Researcher: The target is acyl carrier protein, with this sequence: MSTVEERVKKIVCEQLGVKEGDVQLTSKFVEDLGADSLDTVELVMALEEEFETEIPDEEAEKITTVQDAIDYILANQ

The starting nanobody is: EVQLVESGGGLVQPGGSLTLSCAASGSVSNIEVMAWYRQAPGKKRELVAGITRSGRIRYMDSVKGRFTISRDNAKNSVYLQMNSLRAEDTAVYYCAAHEMIPGYKTYWGQGTLVTVSS

Co-folded model of the target and the binder:
């Protein structure tokens, strides 16, 4: 049974091409995991699709770490 | 504030070609990504192709080799050349502009209908 954390980490690994062992909850998408501008757009879209939610721009700009993404999803399920 | 003006949609036969154009105006200095999205009836919106200011390009798998995105930074414009069109390419196509600094922001065009039918 997959947790929100496990599902988010899987998406991050798939979208950014990183290994799960390199992904921490405190990892920043841009600074730590190397996301560029296209990666960021695609990551937001992938999270919206996986969790069947919308992430408004003002919320998306606050999502800078893996934990931030998990927290948003848990608050909006 | 950014305004996007799209053009180029229409009706085309399978195997045909169409060019979509989109020009951005207003506060355009912070636009990092310009992109084309599409949405067919009953389906979720999907990213067709995107291009960064520096020219890095991404395509969805089903359009690779058939569609070409290009960008003119001096005109703040993005283009989508669509070749070898198929019925499944029928959708409303949306131009989008993404800012990343100072904060995440997406601007959308009105959409232009592309219909691929005999």
């Amino acid at each position: 049974m997959s947790t929100v954390e496990e599902r988010v980490k899987k998406i991050v690994c798939e979208q950014l091409g990183v290994k799960e062992g390199d992904v921490q909850l405190t990892s920043k998408f841009v600074e730590d995991l190397g996301a560029d501008s296209l990666d960021t757009v695609e990551l937001v879209m992938a999270l919206e699709e996986e969790f069947e939610t919308e992430i408004p721009d003002e919320e998306a700009e606050k999502i800078t770490t893996v934990q931030d993404a998990i927290d948003y999803i848990l608050a909006n399920q | 504030e950014v305004q996007l003006v799209e053009s180029g949609g229409g009706l085309v036969q399978p195997g045909g070609s169409l060019t979509l154009s989109c020009a951005a105006s207003g506060s355009v200095s912070n636009i990092e990504v310009m992109a084309w999205y599409r949405q067919a009836p009953g389906k979720k919106r999907e990213l067709v192709a995107g291009i960064t200011r520096s020219g890095r390009i991404r395509y969805m798998d089903s359009v690779k080799g058939r569609f070409t995105i290009s960008r003119d930074n001096a005109k703040n414009s993005v283009y989508l050349q669509m070749n070898s069109l198929r019925a499944e390419d029928t959708a409303v196509y949306y131009c989008a502009a993404h800012e990343m600094i100072p904060g995440y922001k997406t601007y959308w065009g009105q959409g232009t209908l592309v219909t691929v039918s005999s």

Modeller: The structures and binding effects described here may be plausible, but all are computed and none is measured.

Researcher: Numbering sequentially along each chain, the first step gives the binder methionine in place of Glu32, isoleucine in place of Val33 and proline in place of Gly103. What happens?

Modeller: In CDR1, Glu32 rests against target Ser37, and Val33 against Ser37 and Leu38. Gly103 in CDR3 grazes target Glu61. The predicted effect is strongly negative, so the starting design stays. No reliable binding arrangement emerges, and the blame cannot be assigned to any one change.

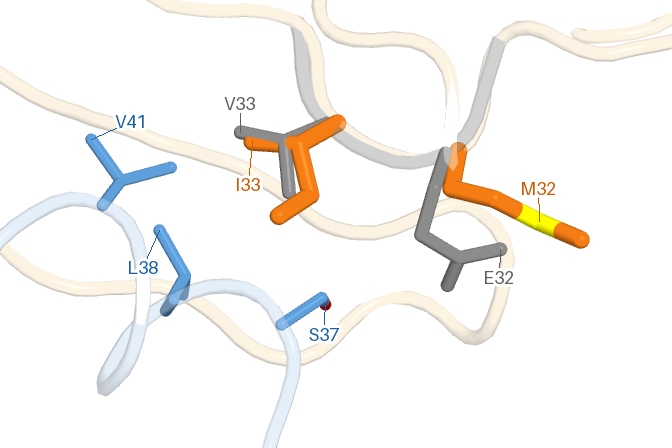
Isoleucine in place of Val33 and methionine in place of Glu32 are overlaid on the earlier pose, with old side chains gray, new ones orange, and target Ser37, Leu38 and Val41 blue. Only one of the repeated predictions is pictured each time, with dashes for its possible hydrogen bonds; the description keeps to bonds found in a majority of the models.

Researcher: What about asparagine in place of the binder's Thr52?

Modeller: This CDR2 threonine lies against target Leu38. The variant comes out ahead in the prediction and becomes the best design so far. Asn52 keeps that contact and adds a hydrogen bond to target Ser37, probably because its amide reaches farther than the threonine hydroxyl. Elsewhere, binder Glu32 and Thr106 gain hydrogen bonds to target Ser37 and Asp57 respectively, and binder Val33 meets target Val41.

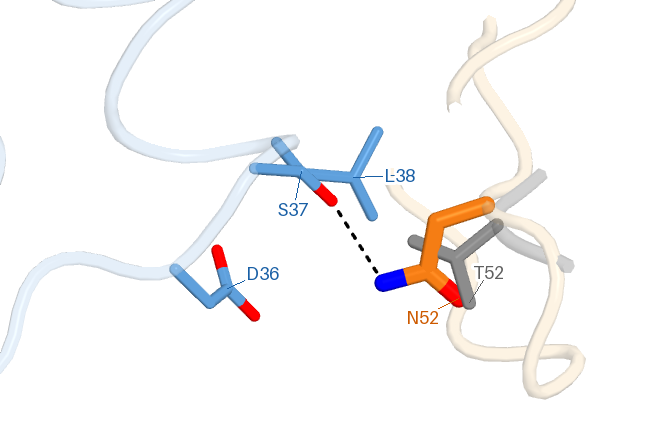
Asparagine in place of Thr52 is shown with target Asp36, Ser37 and Leu38.

Researcher: And glutamine in place of Val33 in CDR1?

Modeller: The valine now sits against target Ser37, Leu38 and Val41. Predicted affinity falls sharply. Gln33 keeps only Leu38, and the binder shifts, losing its hydrogen bonds to Ser37 and the contact between its framework Tyr37 and target Met45. A long polar side chain seems ill suited to this largely hydrophobic spot.

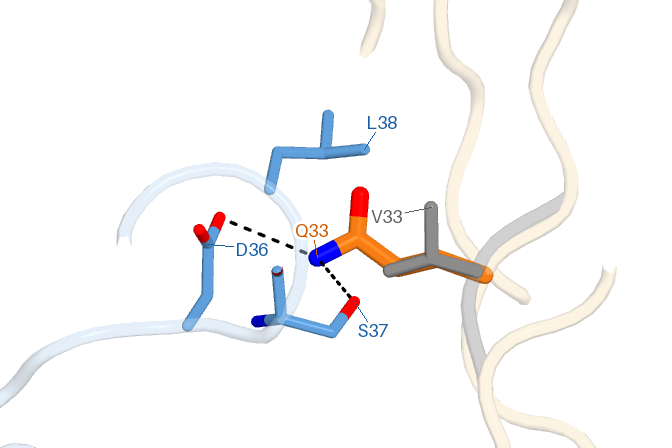
Glutamine in place of Val33 appears beside target Asp36, Ser37 and Leu38, with the old binder overlaid on the new pose.

Researcher: What does glycine in place of the binder's Asn52 do?

Modeller: Asn52 hydrogen-bonds to target Ser37 and leans on Leu38. The variant is expected to be a much weaker binder, and it cannot be placed on the target with confidence. Glycine removes the side chain behind those contacts and may also loosen CDR2.

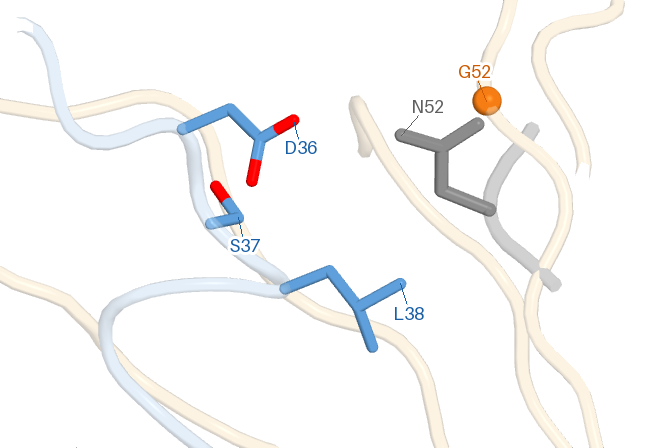
Glycine in place of Asn52 is shown near target Asp36, Ser37 and Leu38.

Researcher: How does arginine in place of Gly50 in CDR2 fare?

Modeller: Gly50 only brushes target Leu38. This step is far inferior by the score. There is no dependable structure to inspect, but arginine may simply be too large for the space between binder and target.

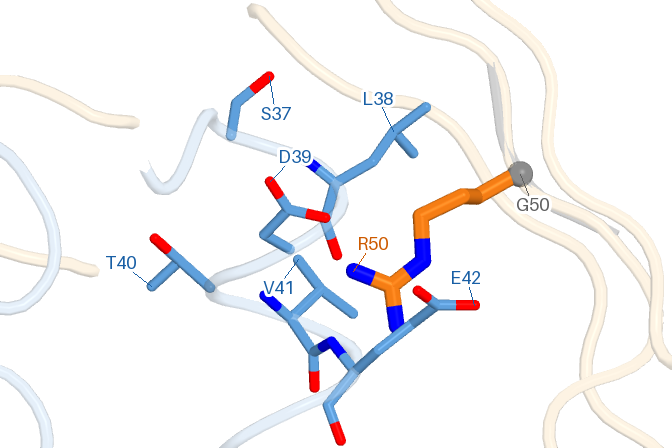
Arginine in place of Gly50 is overlaid on the earlier pose beside target residues Ser37 through Glu42.

Researcher: What follows from leucine in place of Tyr104 in CDR3?

Modeller: The tyrosine lies across target Thr40, Asp57, Ala60 and Glu61. The variant comes out far behind in the prediction, with no well-defined complex. Leucine is shorter and has no polar group, so it probably covers this partly charged patch poorly.

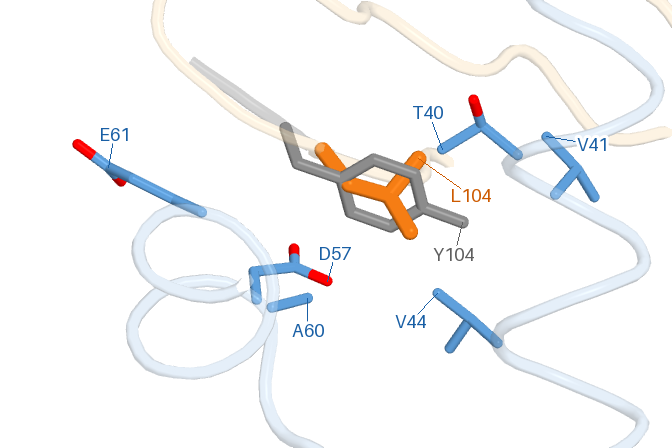
Leucine in place of Tyr104 is shown with target Thr40, Asp57, Ala60 and Glu61.

Researcher: And asparagine in place of the binder's Glu32?

Modeller: Glu32 touches target Ser37 and hydrogen-bonds to it. The predicted effect is strongly negative, and the binder's position becomes uncertain. A neutral amide may be a poorer partner for the serine than a carboxylate, though the side chain also gets shorter.

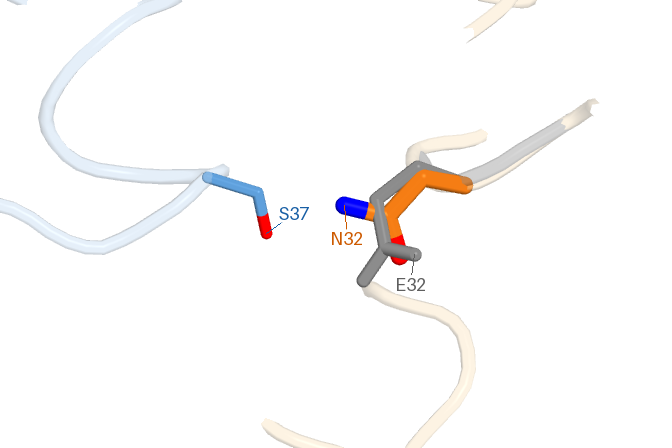
Asparagine in place of Glu32 is overlaid on the earlier pose next to target Ser37.

Researcher: The next step gives the binder arginine in place of Asn52, tyrosine in place of Met100 and serine in place of Gly103. What is the result?

Modeller: Asn52 contacts target Ser37 and Leu38. In CDR3, Met100 rests on target Ser37 and Gly103 skims Glu61. Predicted affinity falls a long way, and no trustworthy arrangement appears. Larger side chains could crowd Ser37, but the individual effects cannot be separated.

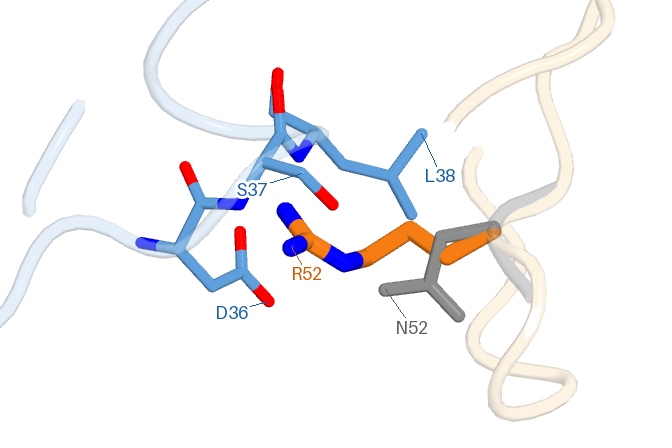
Arginine in place of Asn52 is overlaid on the earlier pose with target Asp36, Ser37 and Leu38.

Researcher: What about serine in place of His98 in CDR3?

Modeller: The histidine presses against target Val41. This variant is expected to be a far weaker binder. Its placement is unresolved, but serine is plausibly too small to cover the valine as the ring does.

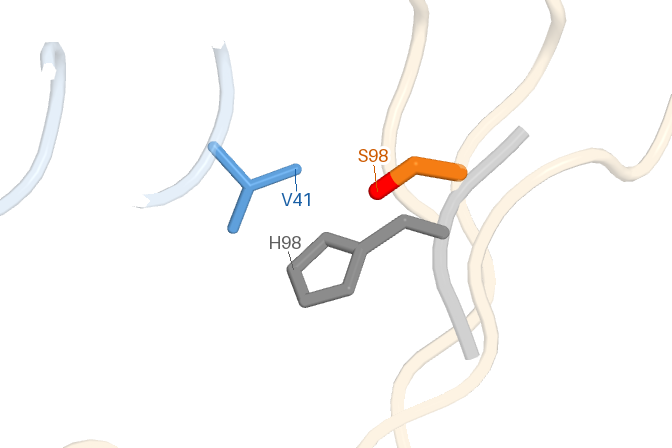
Serine in place of His98 is shown beside target Val41.

Researcher: And aspartate in place of the binder's Glu32?

Modeller: Glu32 still lies against target Ser37 and hydrogen-bonds to it. Predicted affinity rises, making this the best design so far. Asp32 keeps the hydrogen bond while giving up the packing. Since the similarly sized asparagine fares badly, the negative charge appears to matter more than length.

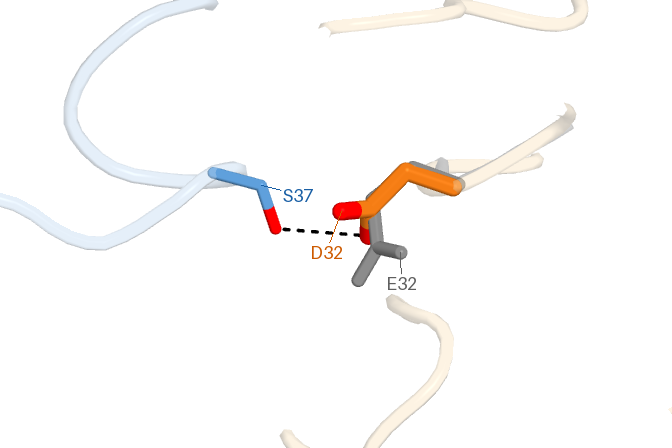
Aspartate in place of Glu32 is shown beside target Ser37.

Researcher: What happens with arginine in place of the binder's Tyr104?

Modeller: Tyr104 covers target Thr40, Asp57, Ala60 and Glu61, and its backbone hydrogen-bonds to Glu61. The variant is far inferior by the score. Arg104 holds only Thr40, touching it and hydrogen-bonding to its backbone. Losing the rest of the patch probably explains the drop.

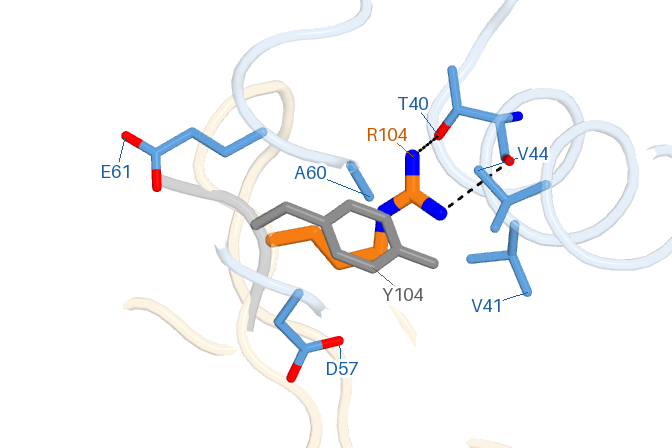
Arginine in place of Tyr104 appears with target Thr40, Asp57, Ala60 and Glu61.

Researcher: How about glycine in place of Arg58 in CDR2?

Modeller: Arg58 forms salt bridges with target Asp39 and Glu42 and lies against the latter. The predicted effect is positive, and the change is carried forward. Gly58 hardly reaches target Leu38 and Glu42, while binder Arg56 gains packing against target Asp36. These contacts do not readily explain the gain, although exposed salt bridges can cost as much in lost hydration and flexibility as they return.

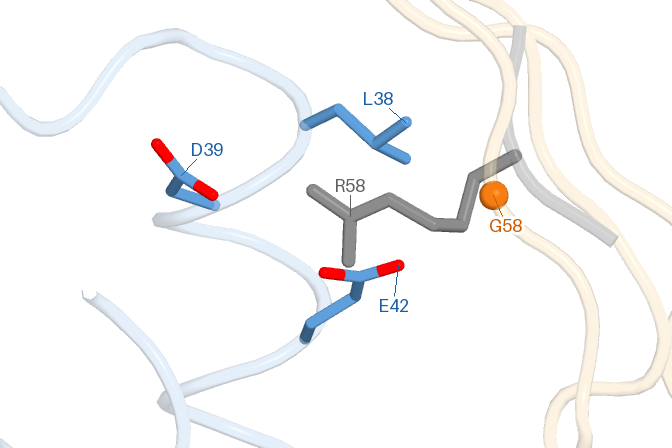
Glycine in place of Arg58 is shown with target Leu38, Asp39 and Glu42.

Researcher: And methionine in place of Arg56, in the same loop?

Modeller: Arg56 rests on target Asp36 and Leu38 and forms salt bridges with Asp36 and Asp39. The prediction is essentially unchanged, so arginine stays. Met56 makes only glancing contact with Asp36 and Leu38, and binder Asn52 loses a hydrogen bond to Asp36. Those interactions apparently contribute little on balance.

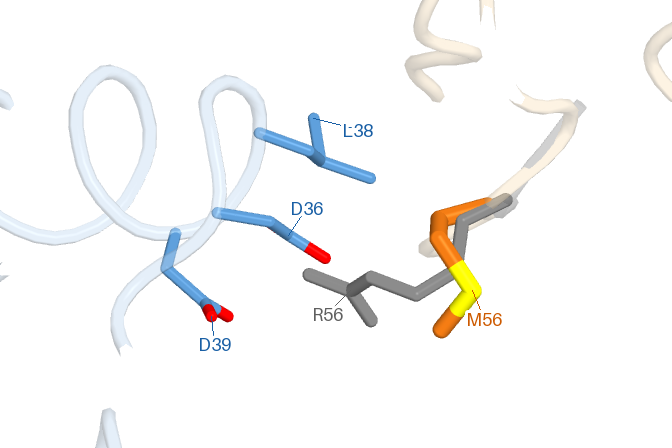
Methionine in place of Arg56 is shown with target Asp36, Leu38 and Asp39.

Researcher: What if the binder takes asparagine in place of Asp32, tryptophan in place of His98 and histidine in place of Tyr104?

Modeller: Asp32 hydrogen-bonds to target Ser37, His98 meets target Val41, and Tyr104 spans target Thr40, Asp57, Ala60 and Glu61. The combination comes out far behind in the prediction and has no reliable placement. Asn32 is a suspect, given its earlier result alone, but either of the other changes could contribute.

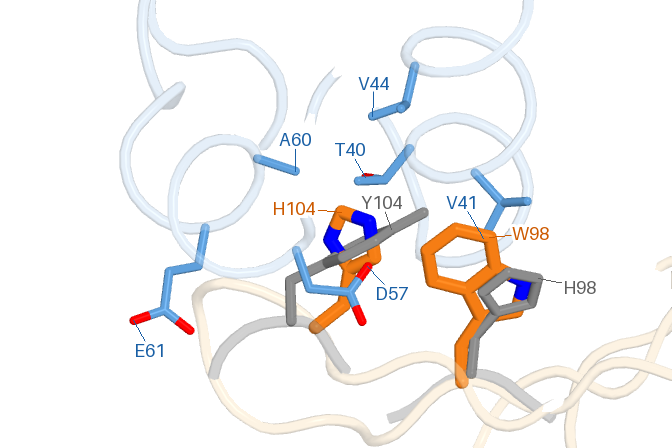
Histidine in place of Tyr104 and tryptophan in place of His98 are overlaid on the earlier pose near target Thr40, Val41, Asp57 and Glu61.

Researcher: What about serine in place of Gly58, alanine in place of Gly103 and arginine in place of Tyr104 in the binder?

Modeller: Gly58 grazes target Leu38 and Glu42, and Gly103 grazes target Glu61. Tyr104 lies on target Thr40, Asp57, Ala60 and Glu61. This variant is superior by the score and becomes the best design so far.

Ser58 sits against Leu38 and hydrogen-bonds to Glu42, while Ala103 still only brushes Glu61. Arg104 now spans the patch: it hydrogen-bonds to the side chain and backbone of Thr40, forms a salt bridge with Asp57, and lies along Asp57, Ala60 and Glu61, keeping the backbone hydrogen bond to Glu61. Given its earlier result, arginine seems to depend on what occupies binder position 58, 103 or both. No single change can take the credit.

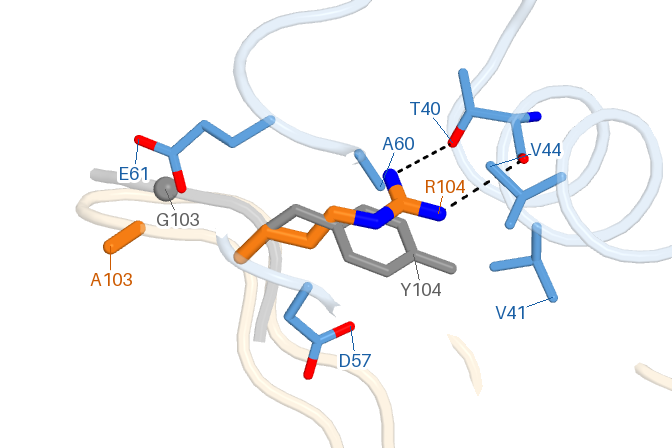
Arginine in place of Tyr104 and alanine in place of Gly103 appear with target Thr40, Asp57, Ala60 and Glu61.

Researcher: And leucine in place of the binder's Arg104?

Modeller: Arg104 makes that network with target Thr40, Asp57, Ala60 and Glu61. Predicted affinity falls steeply. Leu104 contacts target Val41 instead, binder Thr106 loses its hydrogen bonds to target Asp57, and added packing by binder Asp32, Met100 and Ala103 does not compensate. Again, the position seems to need reach and polarity that leucine lacks.

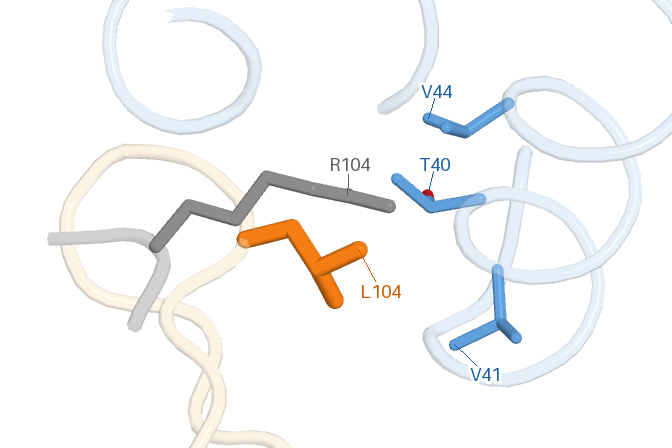
Leucine in place of Arg104 appears near target Thr40, Val41 and Val44, with the old binder overlaid on the new pose.

Researcher: What does valine in place of the binder's Gly50 do?

Modeller: Gly50 has just a faint contact with target Leu38. The variant is expected to be a weaker binder. Val50 presses on target Leu38 and Glu42, but binder Val33 loses its packing against Leu38, as does binder Arg56 against target Asp36. Together with the arginine result, this suggests that bulk here disturbs the neighbouring contacts.

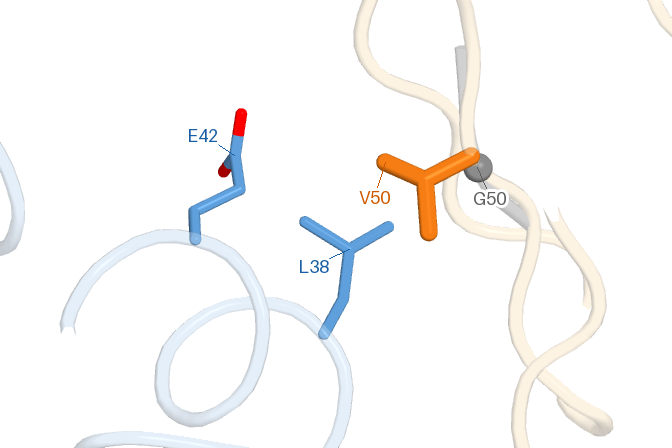
Valine in place of Gly50 is shown with target Leu38 and Glu42.

Researcher: And tyrosine in place of Lys105 in CDR3?

Modeller: Lys105 scarcely reaches target Asp57. The designs come out about level in the prediction, so lysine stays. Tyr105 is just as marginal to the interface, which probably explains why the change matters little.

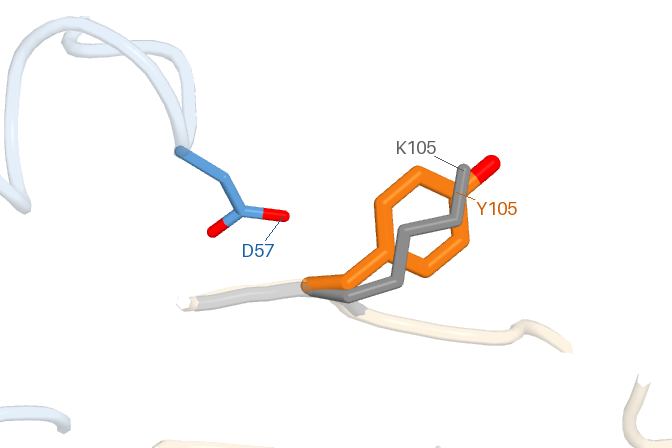
Tyrosine in place of Lys105 is shown beside target Asp57.

Researcher: Which design is best overall?

Modeller: The one carrying Asp32, Asn52, Ser58, Ala103 and Arg104. It comes out far ahead of the start in the prediction, with a confidently modelled interface. Its sequence is: EVQLVESGGGLVQPGGSLTLSCAASGSVSNIDVMAWYRQAPGKKRELVAGINRSGRISYMDSVKGRFTISRDNAKNSVYLQMNSLRAEDTAVYYCAAHEMIPARKTYWGQGTLVTVSS

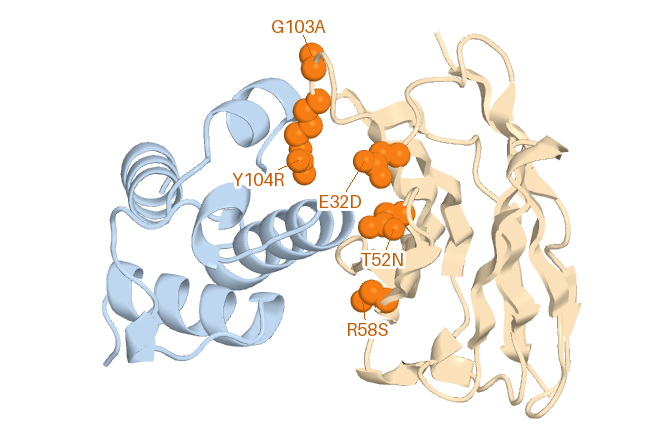
The whole final complex has the target in pale blue and the binder in pale orange, with side chains that differ from the start as orange spheres.

Researcher: What does this target want from a binder?

Modeller: Around target Asp36 and Ser37, the predictions favor short hydrogen-bonding partners: a carboxylate at binder position 32, preferably aspartate, and asparagine at 52. They favor covering target Leu38 and Val41 with a compact hydrophobic residue such as binder Val33, alongside the ring of His98. The target patch of Thr40, Asp57, Ala60 and Glu61 suits a long side chain with a polar end at binder position 104, supported by Thr106. Tyrosine serves, while arginine is favored only in the design that also has Ser58 and Ala103.

Although the target surface is acidic, salt bridges are not automatically rewarded: a small residue is preferred at binder position 58, and the charges at 56 and 105 each appear dispensable. In the binder, the predictions argue against bulk at 50, asparagine at 32, glutamine at 33, leucine at 104, and cutting back the side chains at 52 or 98.